Biochemist: The target is a BrnT family toxin from Alphaproteobacteria. Its sequence is: MDTPVDFEWDGGKAAANLAKHNVSFPFAAAVFLDPERVEFDASHDGDGEERRKAVGQIGPRLFTVVFTLRGDRVRLISARRSNRSEERRYGTC

The binder is a nanobody, numbered sequentially along its chain, and starts as: EVQLVESGGGLVQPGGSLRLSCAASGRTSTMLPMAWYRQAPGKGRELVAGILSPDFLVYADSVKGRFTISRDNAKNTLYLQMNSLRPEDTAVYYCAALLRLPRAEIRGGKLFQFYWGQGTLVTVSS

The predicted pose of the binder on its target:
């Protein structure tokens, strides 16, 4: 059964991400509007939450968003322009 | 499963206006991630405008200032107001909605799926 998608984030992390990467979370959420986006597991160790990446196009460029699922919500953790490896994953799909 | 039906397309003169509607039915408990795409002859489908939440709207650079996306949640209907239309806006316009699939069905793959309408043609010509 399909379920609603709703976005959330920590305001402090959003501000830090903007300062570090020059990418706002509201802008970066548009990655999910790319029907050709690639999603994959990005969990390592460290906390109890599984993390996922999405690589998608916003305008002429690719962006990578790290997110987790909190119930019905998509929690954005970080966002930046995609690196070469991430661009290759997008291109091979 | 969701069904999307676009309407409001047609022939309009340059500088004119049209309003597109997209009625959503089925599993539409959330309308937050919805968007308009367009596809001109011989070109790929491109994002025109999207609503990610009531406060987060996205527009393609080519339509900023001319197009306005909006939604009526009570009617489950997405709108695109197109003003100052140009011949290069000629395309089939598609409504899309993003829904989350059940996790058990998509492990290892995408968590989200787009649902598409059949499109409505907009022709801008003198």

Where does it sit?

Structural biologist: On a largely hydrophobic patch, formed by the target helix carrying Ala29, Ala30, Phe32 and Leu33, the following loop with Pro35, and strand residues such as Phe67 and Val74. The site also includes charged residues, among them the target's Arg37, Glu39 and Arg52. Every structure and binding effect we discuss is computed, not measured.

Biochemist: Relative to the start, is the P33V variant a tighter or a looser binder?

Structural biologist: Far tighter, by prediction. In CDR1, binder Pro33 rests on target Val5, whereas Val33 reaches target Phe7 and Leu33. Next door, binder Leu32 gains target Phe7, Phe32 and Val74, while CDR3 gives up contacts with the target's N-terminus. Removing proline's constraint probably lets CDR1 settle onto the hydrophobic patch. This becomes the best design so far.

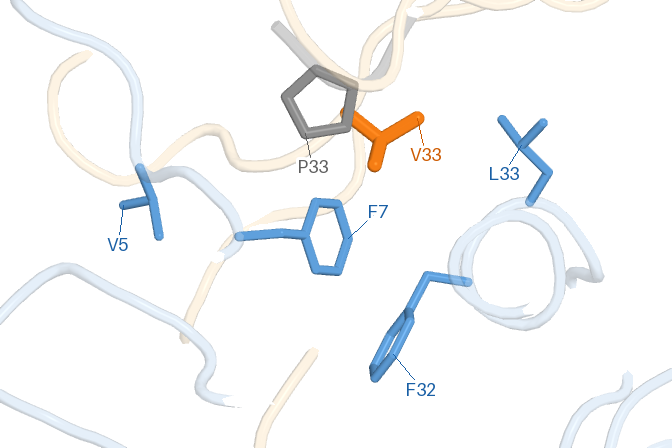
P33V is shown with target Val5, Phe7, Phe32 and Leu33, with the old side chain gray, the new one orange and target residues blue. Throughout, dashed lines are the polar contacts of just the one model drawn; a bond that most other predictions lack is treated as absent in the text.

Biochemist: If F112R were the only difference from that design, would binding remain the same?

Structural biologist: No, it is predicted to fall sharply. Binder Phe112, in CDR3, nestles among target Phe32, Phe67, Leu69 and Val74, and its backbone hydrogen-bonds to target Arg37. The arginine variant cannot be placed reliably, plausibly because a charge is costly to bury there. Phe112 stays.

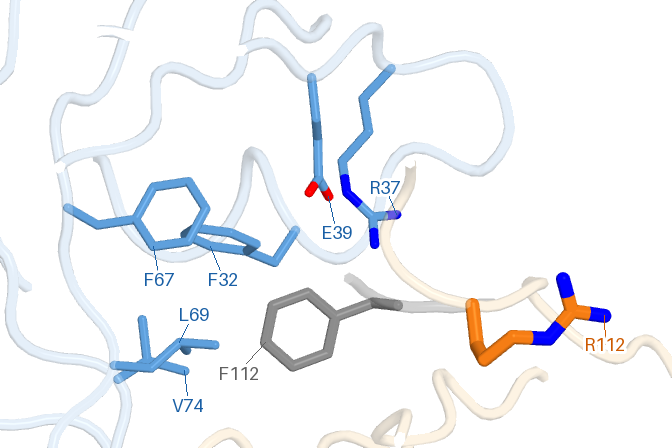
F112R is shown with target Phe32, Arg37, Glu39, Phe67, Leu69 and Val74.

Biochemist: What does R100K do to binding?

Structural biologist: Nothing notable; predicted binding holds steady. Binder Arg100, in CDR3, lies against target Leu69 and hydrogen-bonds to the backbone of target Gly71. Lysine loses that bond, keeps Leu69 and adds target Val5. Either long, positive side chain seems to serve, and the edit is not kept.

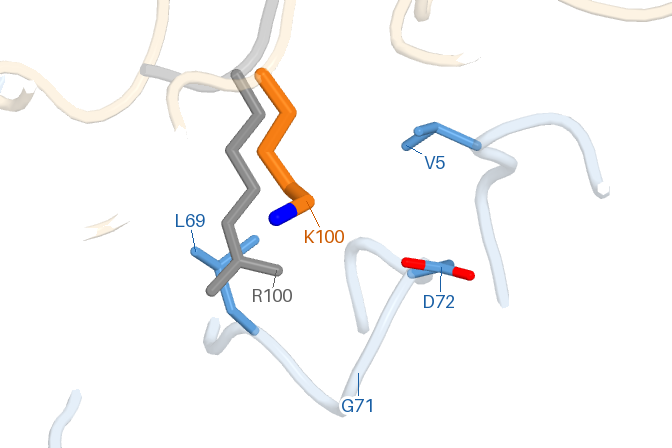
R100K is shown with target Val5, Leu69, Gly71 and Asp72.

Biochemist: Is the M31I variant tighter or looser than the best design so far?

Structural biologist: Neither; computed affinity is about the same. Binder Met31, in CDR1, shares a backbone hydrogen bond with target Val5, which isoleucine only grazes. That bond appears dispensable, but methionine remains.

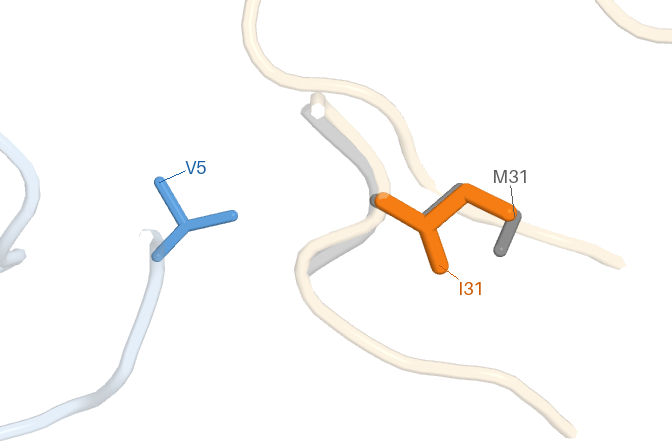
M31I is shown beside target Val5.

Biochemist: With L52F as the only difference, would binding stay the same?

Structural biologist: No, it is expected to decrease. Binder Leu52, in CDR2, fits against target Phe7, Ala29, Ala30 and Leu33. Phenylalanine keeps the others but loses Ala30. A rigid ring may follow this helix surface less well than a branched chain. Leucine stays.

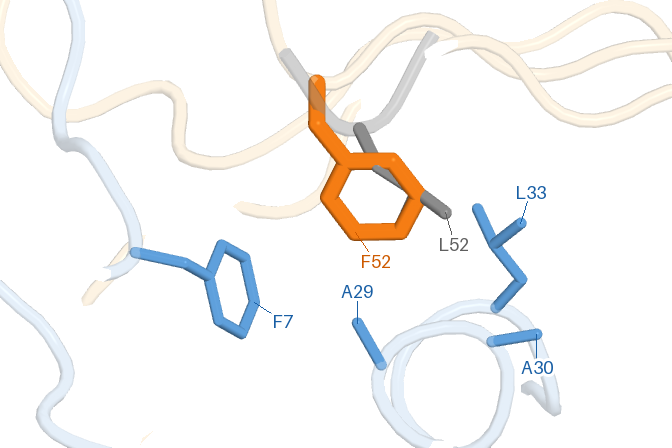
L52F is shown with target Phe7, Ala29, Ala30 and Leu33.

Biochemist: What does L32W do?

Structural biologist: It weakens predicted binding. Binder Leu32 touches target Val5, Asp6, Phe7, Phe32 and Val74. Tryptophan keeps all but Asp6, yet binder Val33 loses target Phe7 and binder Phe112 loses target Phe67. The larger ring may prop the surfaces apart, and it is not kept.

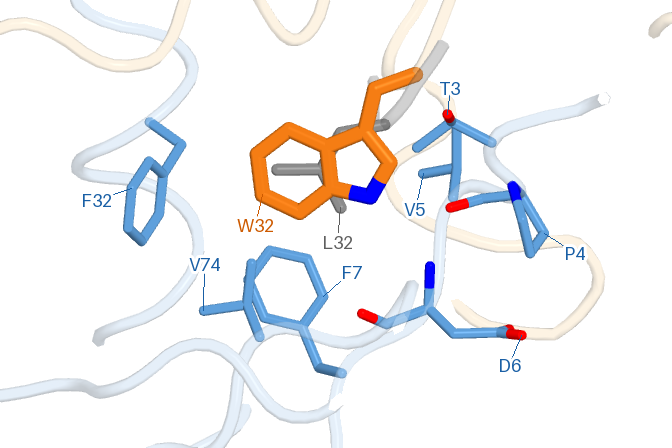
L32W is shown with target residues including Val5, Asp6, Phe7, Phe32 and Val74.

Biochemist: Is the G50L variant tighter or looser?

Structural biologist: Far looser, by prediction. Binder Gly50, in CDR2, only brushes target Leu33, and the leucine variant has no dependable bound arrangement. There may be no room for a large side chain, either against the target or within the nanobody. Glycine stays.

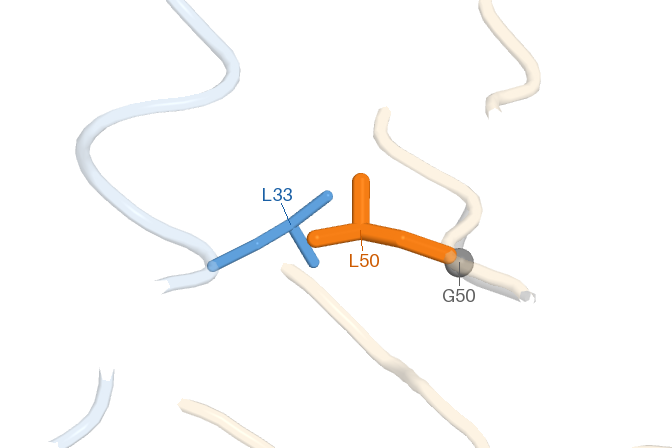
G50L is laid onto the earlier design's pose, beside target Leu33.

Biochemist: Would binding remain the same with L52Y alone?

Structural biologist: No, modelled binding decreases. Tyrosine keeps leucine's contacts with target Phe7, Ala29, Ala30 and Leu33, and adds a hydrogen bond to the Ala30 backbone, so the contacts don't explain the loss. Since phenylalanine also does worse, aromatic bulk is a plausible cause. Leucine is retained.

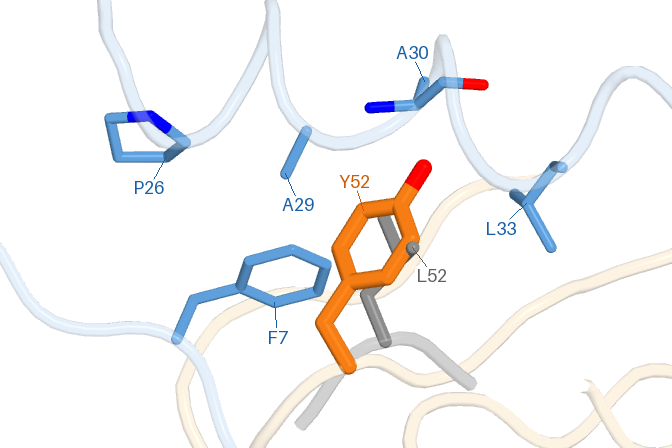
L52Y is shown with target Phe7, Pro26, Ala29, Ala30 and Leu33.

Biochemist: What does F112Q do to binding?

Structural biologist: It greatly weakens predicted binding. Phenylalanine's seat among target Phe32, Phe67, Leu69 and Val74 gives way to an uncertain placement. Glutamine is neutral, so charge cannot be the whole problem here; the pocket probably needs a large nonpolar group. Phenylalanine stays.

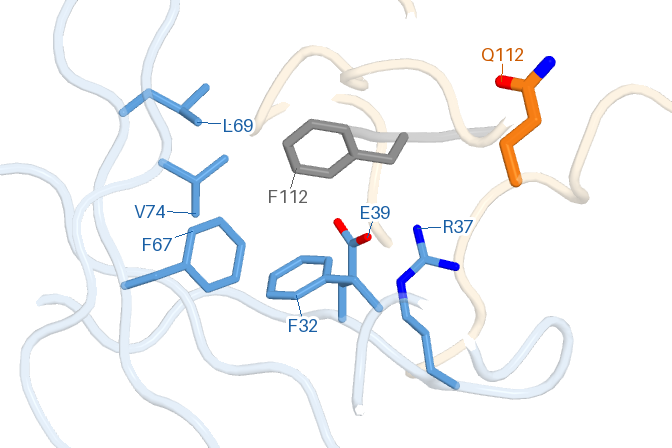
F112Q is laid onto the earlier design's pose, with target Phe32, Arg37, Glu39, Phe67, Leu69 and Val74.

Biochemist: Is S53K+F114K tighter or looser than the best design so far?

Structural biologist: Looser, as computed. Binder Ser53, in CDR2, hardly reaches target Asp6; lysine lies against it and gains a backbone hydrogen bond with target Phe7. In CDR3, binder Phe114 covers target Leu33, Asp34 and Pro35, while lysine keeps only Pro35 and puts positive charge near target Arg37. That may outweigh the gains, though the trial doesn't separate the edits. Neither is kept.

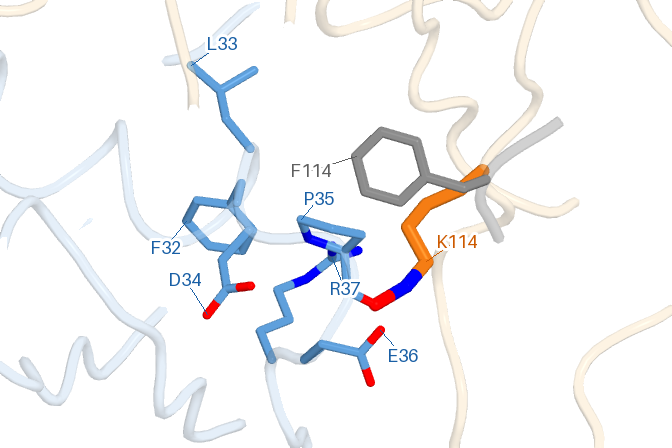
F114K is shown with target Phe32, Leu33, Asp34, Pro35, Glu36 and Arg37.

Biochemist: Would L111K+F112H leave binding the same?

Structural biologist: No, a large decrease is predicted. Binder Leu111 leans on target Arg52, Phe67 and Leu69, beside the pocket holding binder Phe112. With both made more polar, no trustworthy complex emerges. That fits the other edits at position 112, so lysine's share is unknown. Both are dropped.

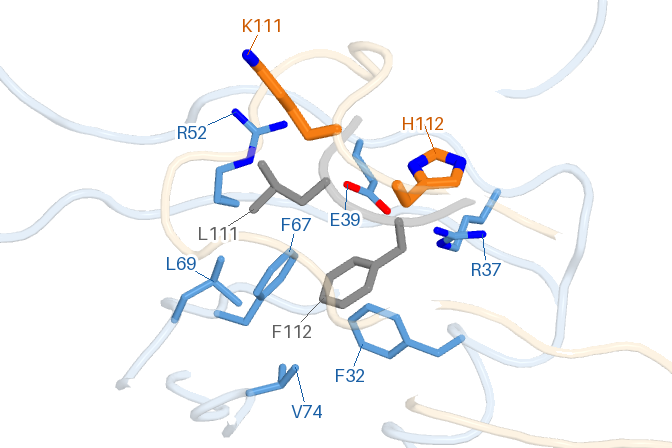
L111K+F112H is laid onto the earlier design's pose, with target residues including Phe32, Arg52, Phe67, Leu69 and Val74.

Biochemist: What does M31W+V33Y do?

Structural biologist: It weakens modelled binding severely. Binder residue 31 trades its backbone bond with target Val5 for glancing contact with target Thr3 and Pro4. Binder residue 33 keeps target Phe7 but swaps target Leu33 for Phe32. Between them, binder Leu32 loses target Phe7, Phe32 and Val74, suggesting that the added bulk unseats CDR1. Neither edit goes forward.

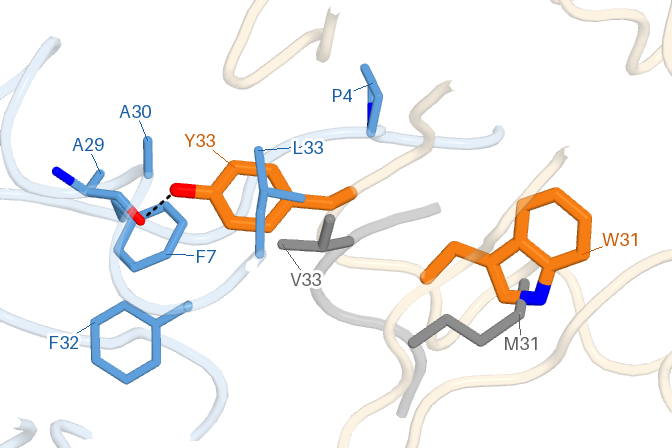
M31W+V33Y is shown with target Pro4, Phe7, Ala29, Ala30, Phe32 and Leu33.

Biochemist: Is the T30L+G109A variant tighter or looser?

Structural biologist: Tighter, by prediction. Before and after, binder residue 30 in CDR1 skims target Val5, and the backbone of binder residue 109 in CDR3 hydrogen-bonds to target Arg52. Elsewhere, binder Arg100 gains target Val5, binder Phe112 gains target Glu39, and binder Lys110 leaves both Glu39 and the like-charged target Arg37. Similar shifts accompany M31I without benefit, so the contacts don't clearly explain this, and neither edit can be credited alone. Both join the best design so far.

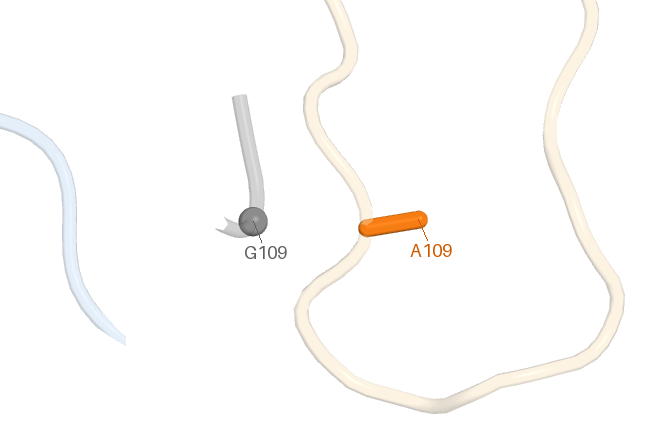
G109A is shown with the old binder laid onto the new pose and no target residue close enough to draw.

Biochemist: If G50V+L98F were added to that design, would binding remain the same?

Structural biologist: No, it is expected to drop steeply. Binder Gly50 lies just within reach of target Leu33, and binder Leu98, in CDR3, meets target Phe32 and Arg37. With both enlarged, the placement becomes unreliable. Crowding would agree with G50L, but either edit could be responsible. Neither is kept.

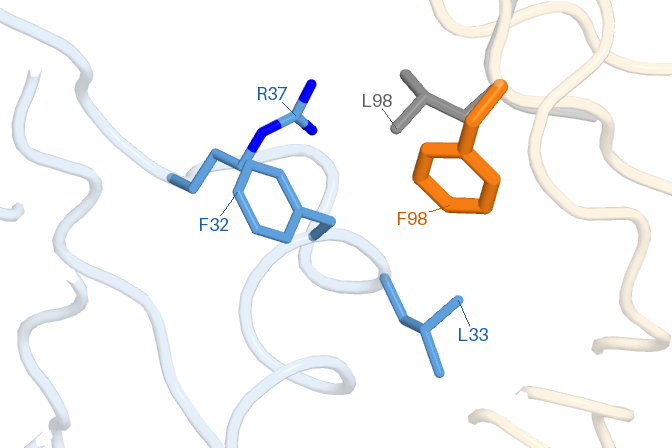
L98F is shown with target Phe32, Leu33 and Arg37.

Biochemist: What does F56N do to binding?

Structural biologist: It strengthens predicted binding. Binder Phe56, in CDR2, rests on target Trp9 and Pro26. Asparagine gives up Trp9, still touches Pro26 and hydrogen-bonds to its backbone. Binder Ser29 also gains a backbone bond with target Val5. An available carbonyl may make a small hydrogen-bond donor more useful here than a ring. The edit joins the best design so far.

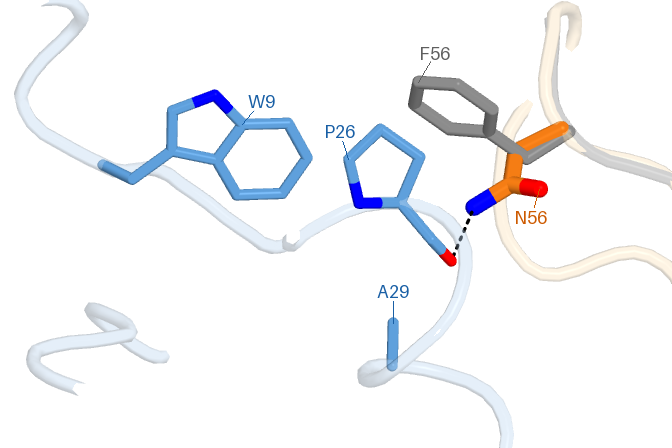
F56N is shown with target Trp9, Pro26 and Ala29.

Biochemist: Against that design, is V58I+F114V tighter or looser?

Structural biologist: Much looser, as modelled. In CDR2, binder residue 58 shifts from target Leu33 to Phe27, while binder residue 114 loses target Leu33 and Asp34, keeping only Pro35. Binder Tyr37 picks up target Leu33, but apparently cannot replace both side chains. The edits' separate effects are unknown, and both are dropped.

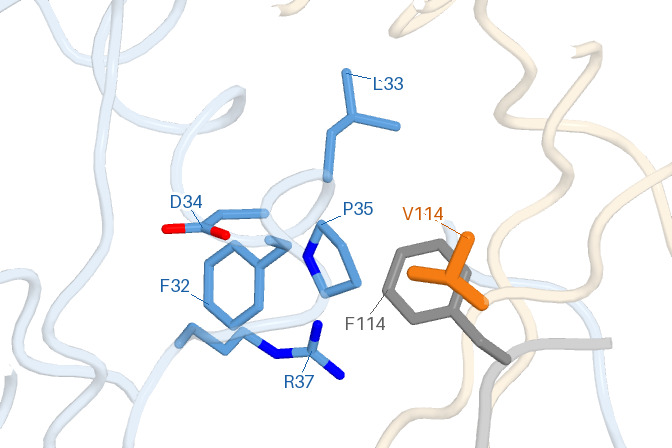
F114V is shown with target Phe32, Leu33, Asp34, Pro35 and Arg37.

Biochemist: If M31I were the only difference from the best design so far, as it now stands, would binding remain the same?

Structural biologist: Yes, it is predicted to stay about level. Methionine and isoleucine both merely graze target Val5, and binder Ser29 loses its backbone bond to that residue at no evident cost. Methionine stays.

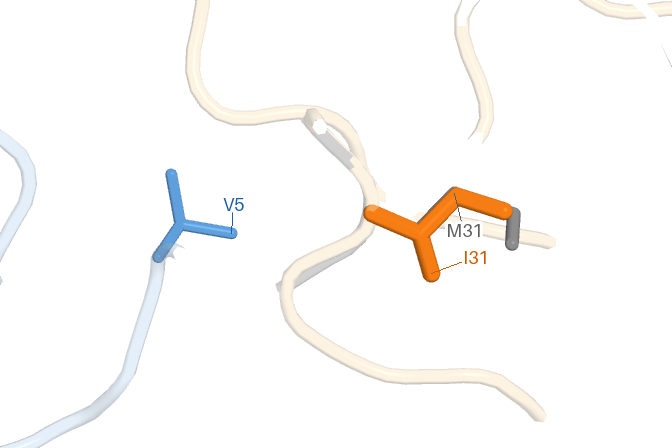
M31I is shown next to target Val5.

Biochemist: Which design is best overall?

Structural biologist: The one carrying T30L+P33V+F56N+G109A. It is predicted to bind far better than the start, with a confidently modelled interface. Its sequence is: EVQLVESGGGLVQPGGSLRLSCAASGRTSLMLVMAWYRQAPGKGRELVAGILSPDNLVYADSVKGRFTISRDNAKNTLYLQMNSLRPEDTAVYYCAALLRLPRAEIRGAKLFQFYWGQGTLVTVSS

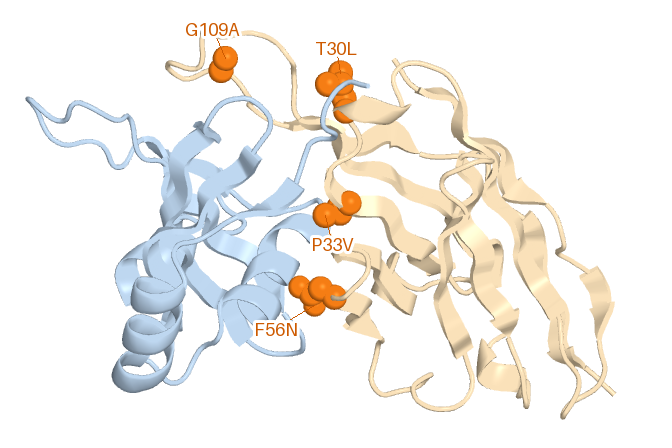
The whole final complex is shown with the target pale blue, the binder pale orange and side chains that differ from the start as orange spheres.

Biochemist: So what does this target want from a binder?

Structural biologist: The predictions favor closely fitted hydrophobic side chains. In CDR3, that means binder Phe112 against target Phe32, Phe67 and Val74. Paired edits also suggest keeping binder Leu98 and Leu111, along with binder Phe114 over target Leu33 to Pro35. Around target Phe7 and the helix, they favor moderate aliphatic residues: binder Leu32, Val33 and Leu52, with Val58 alongside. The framework's Tyr37 and Trp116 cover target Pro35, though no trial tests them.

They also favor asparagine at binder position 56, bonding to the backbone of target Pro26, and binder Leu30 and Ala109 as a pair. Binder position 100 accepts arginine or lysine, and 31 methionine or isoleucine. The binder changes to avoid are polar or charged residues at 112, aromatic bulk at 32 or 52, and a large side chain in place of Gly50. Less certainly, avoid replacing the ring at 114 or putting large rings at both 31 and 33.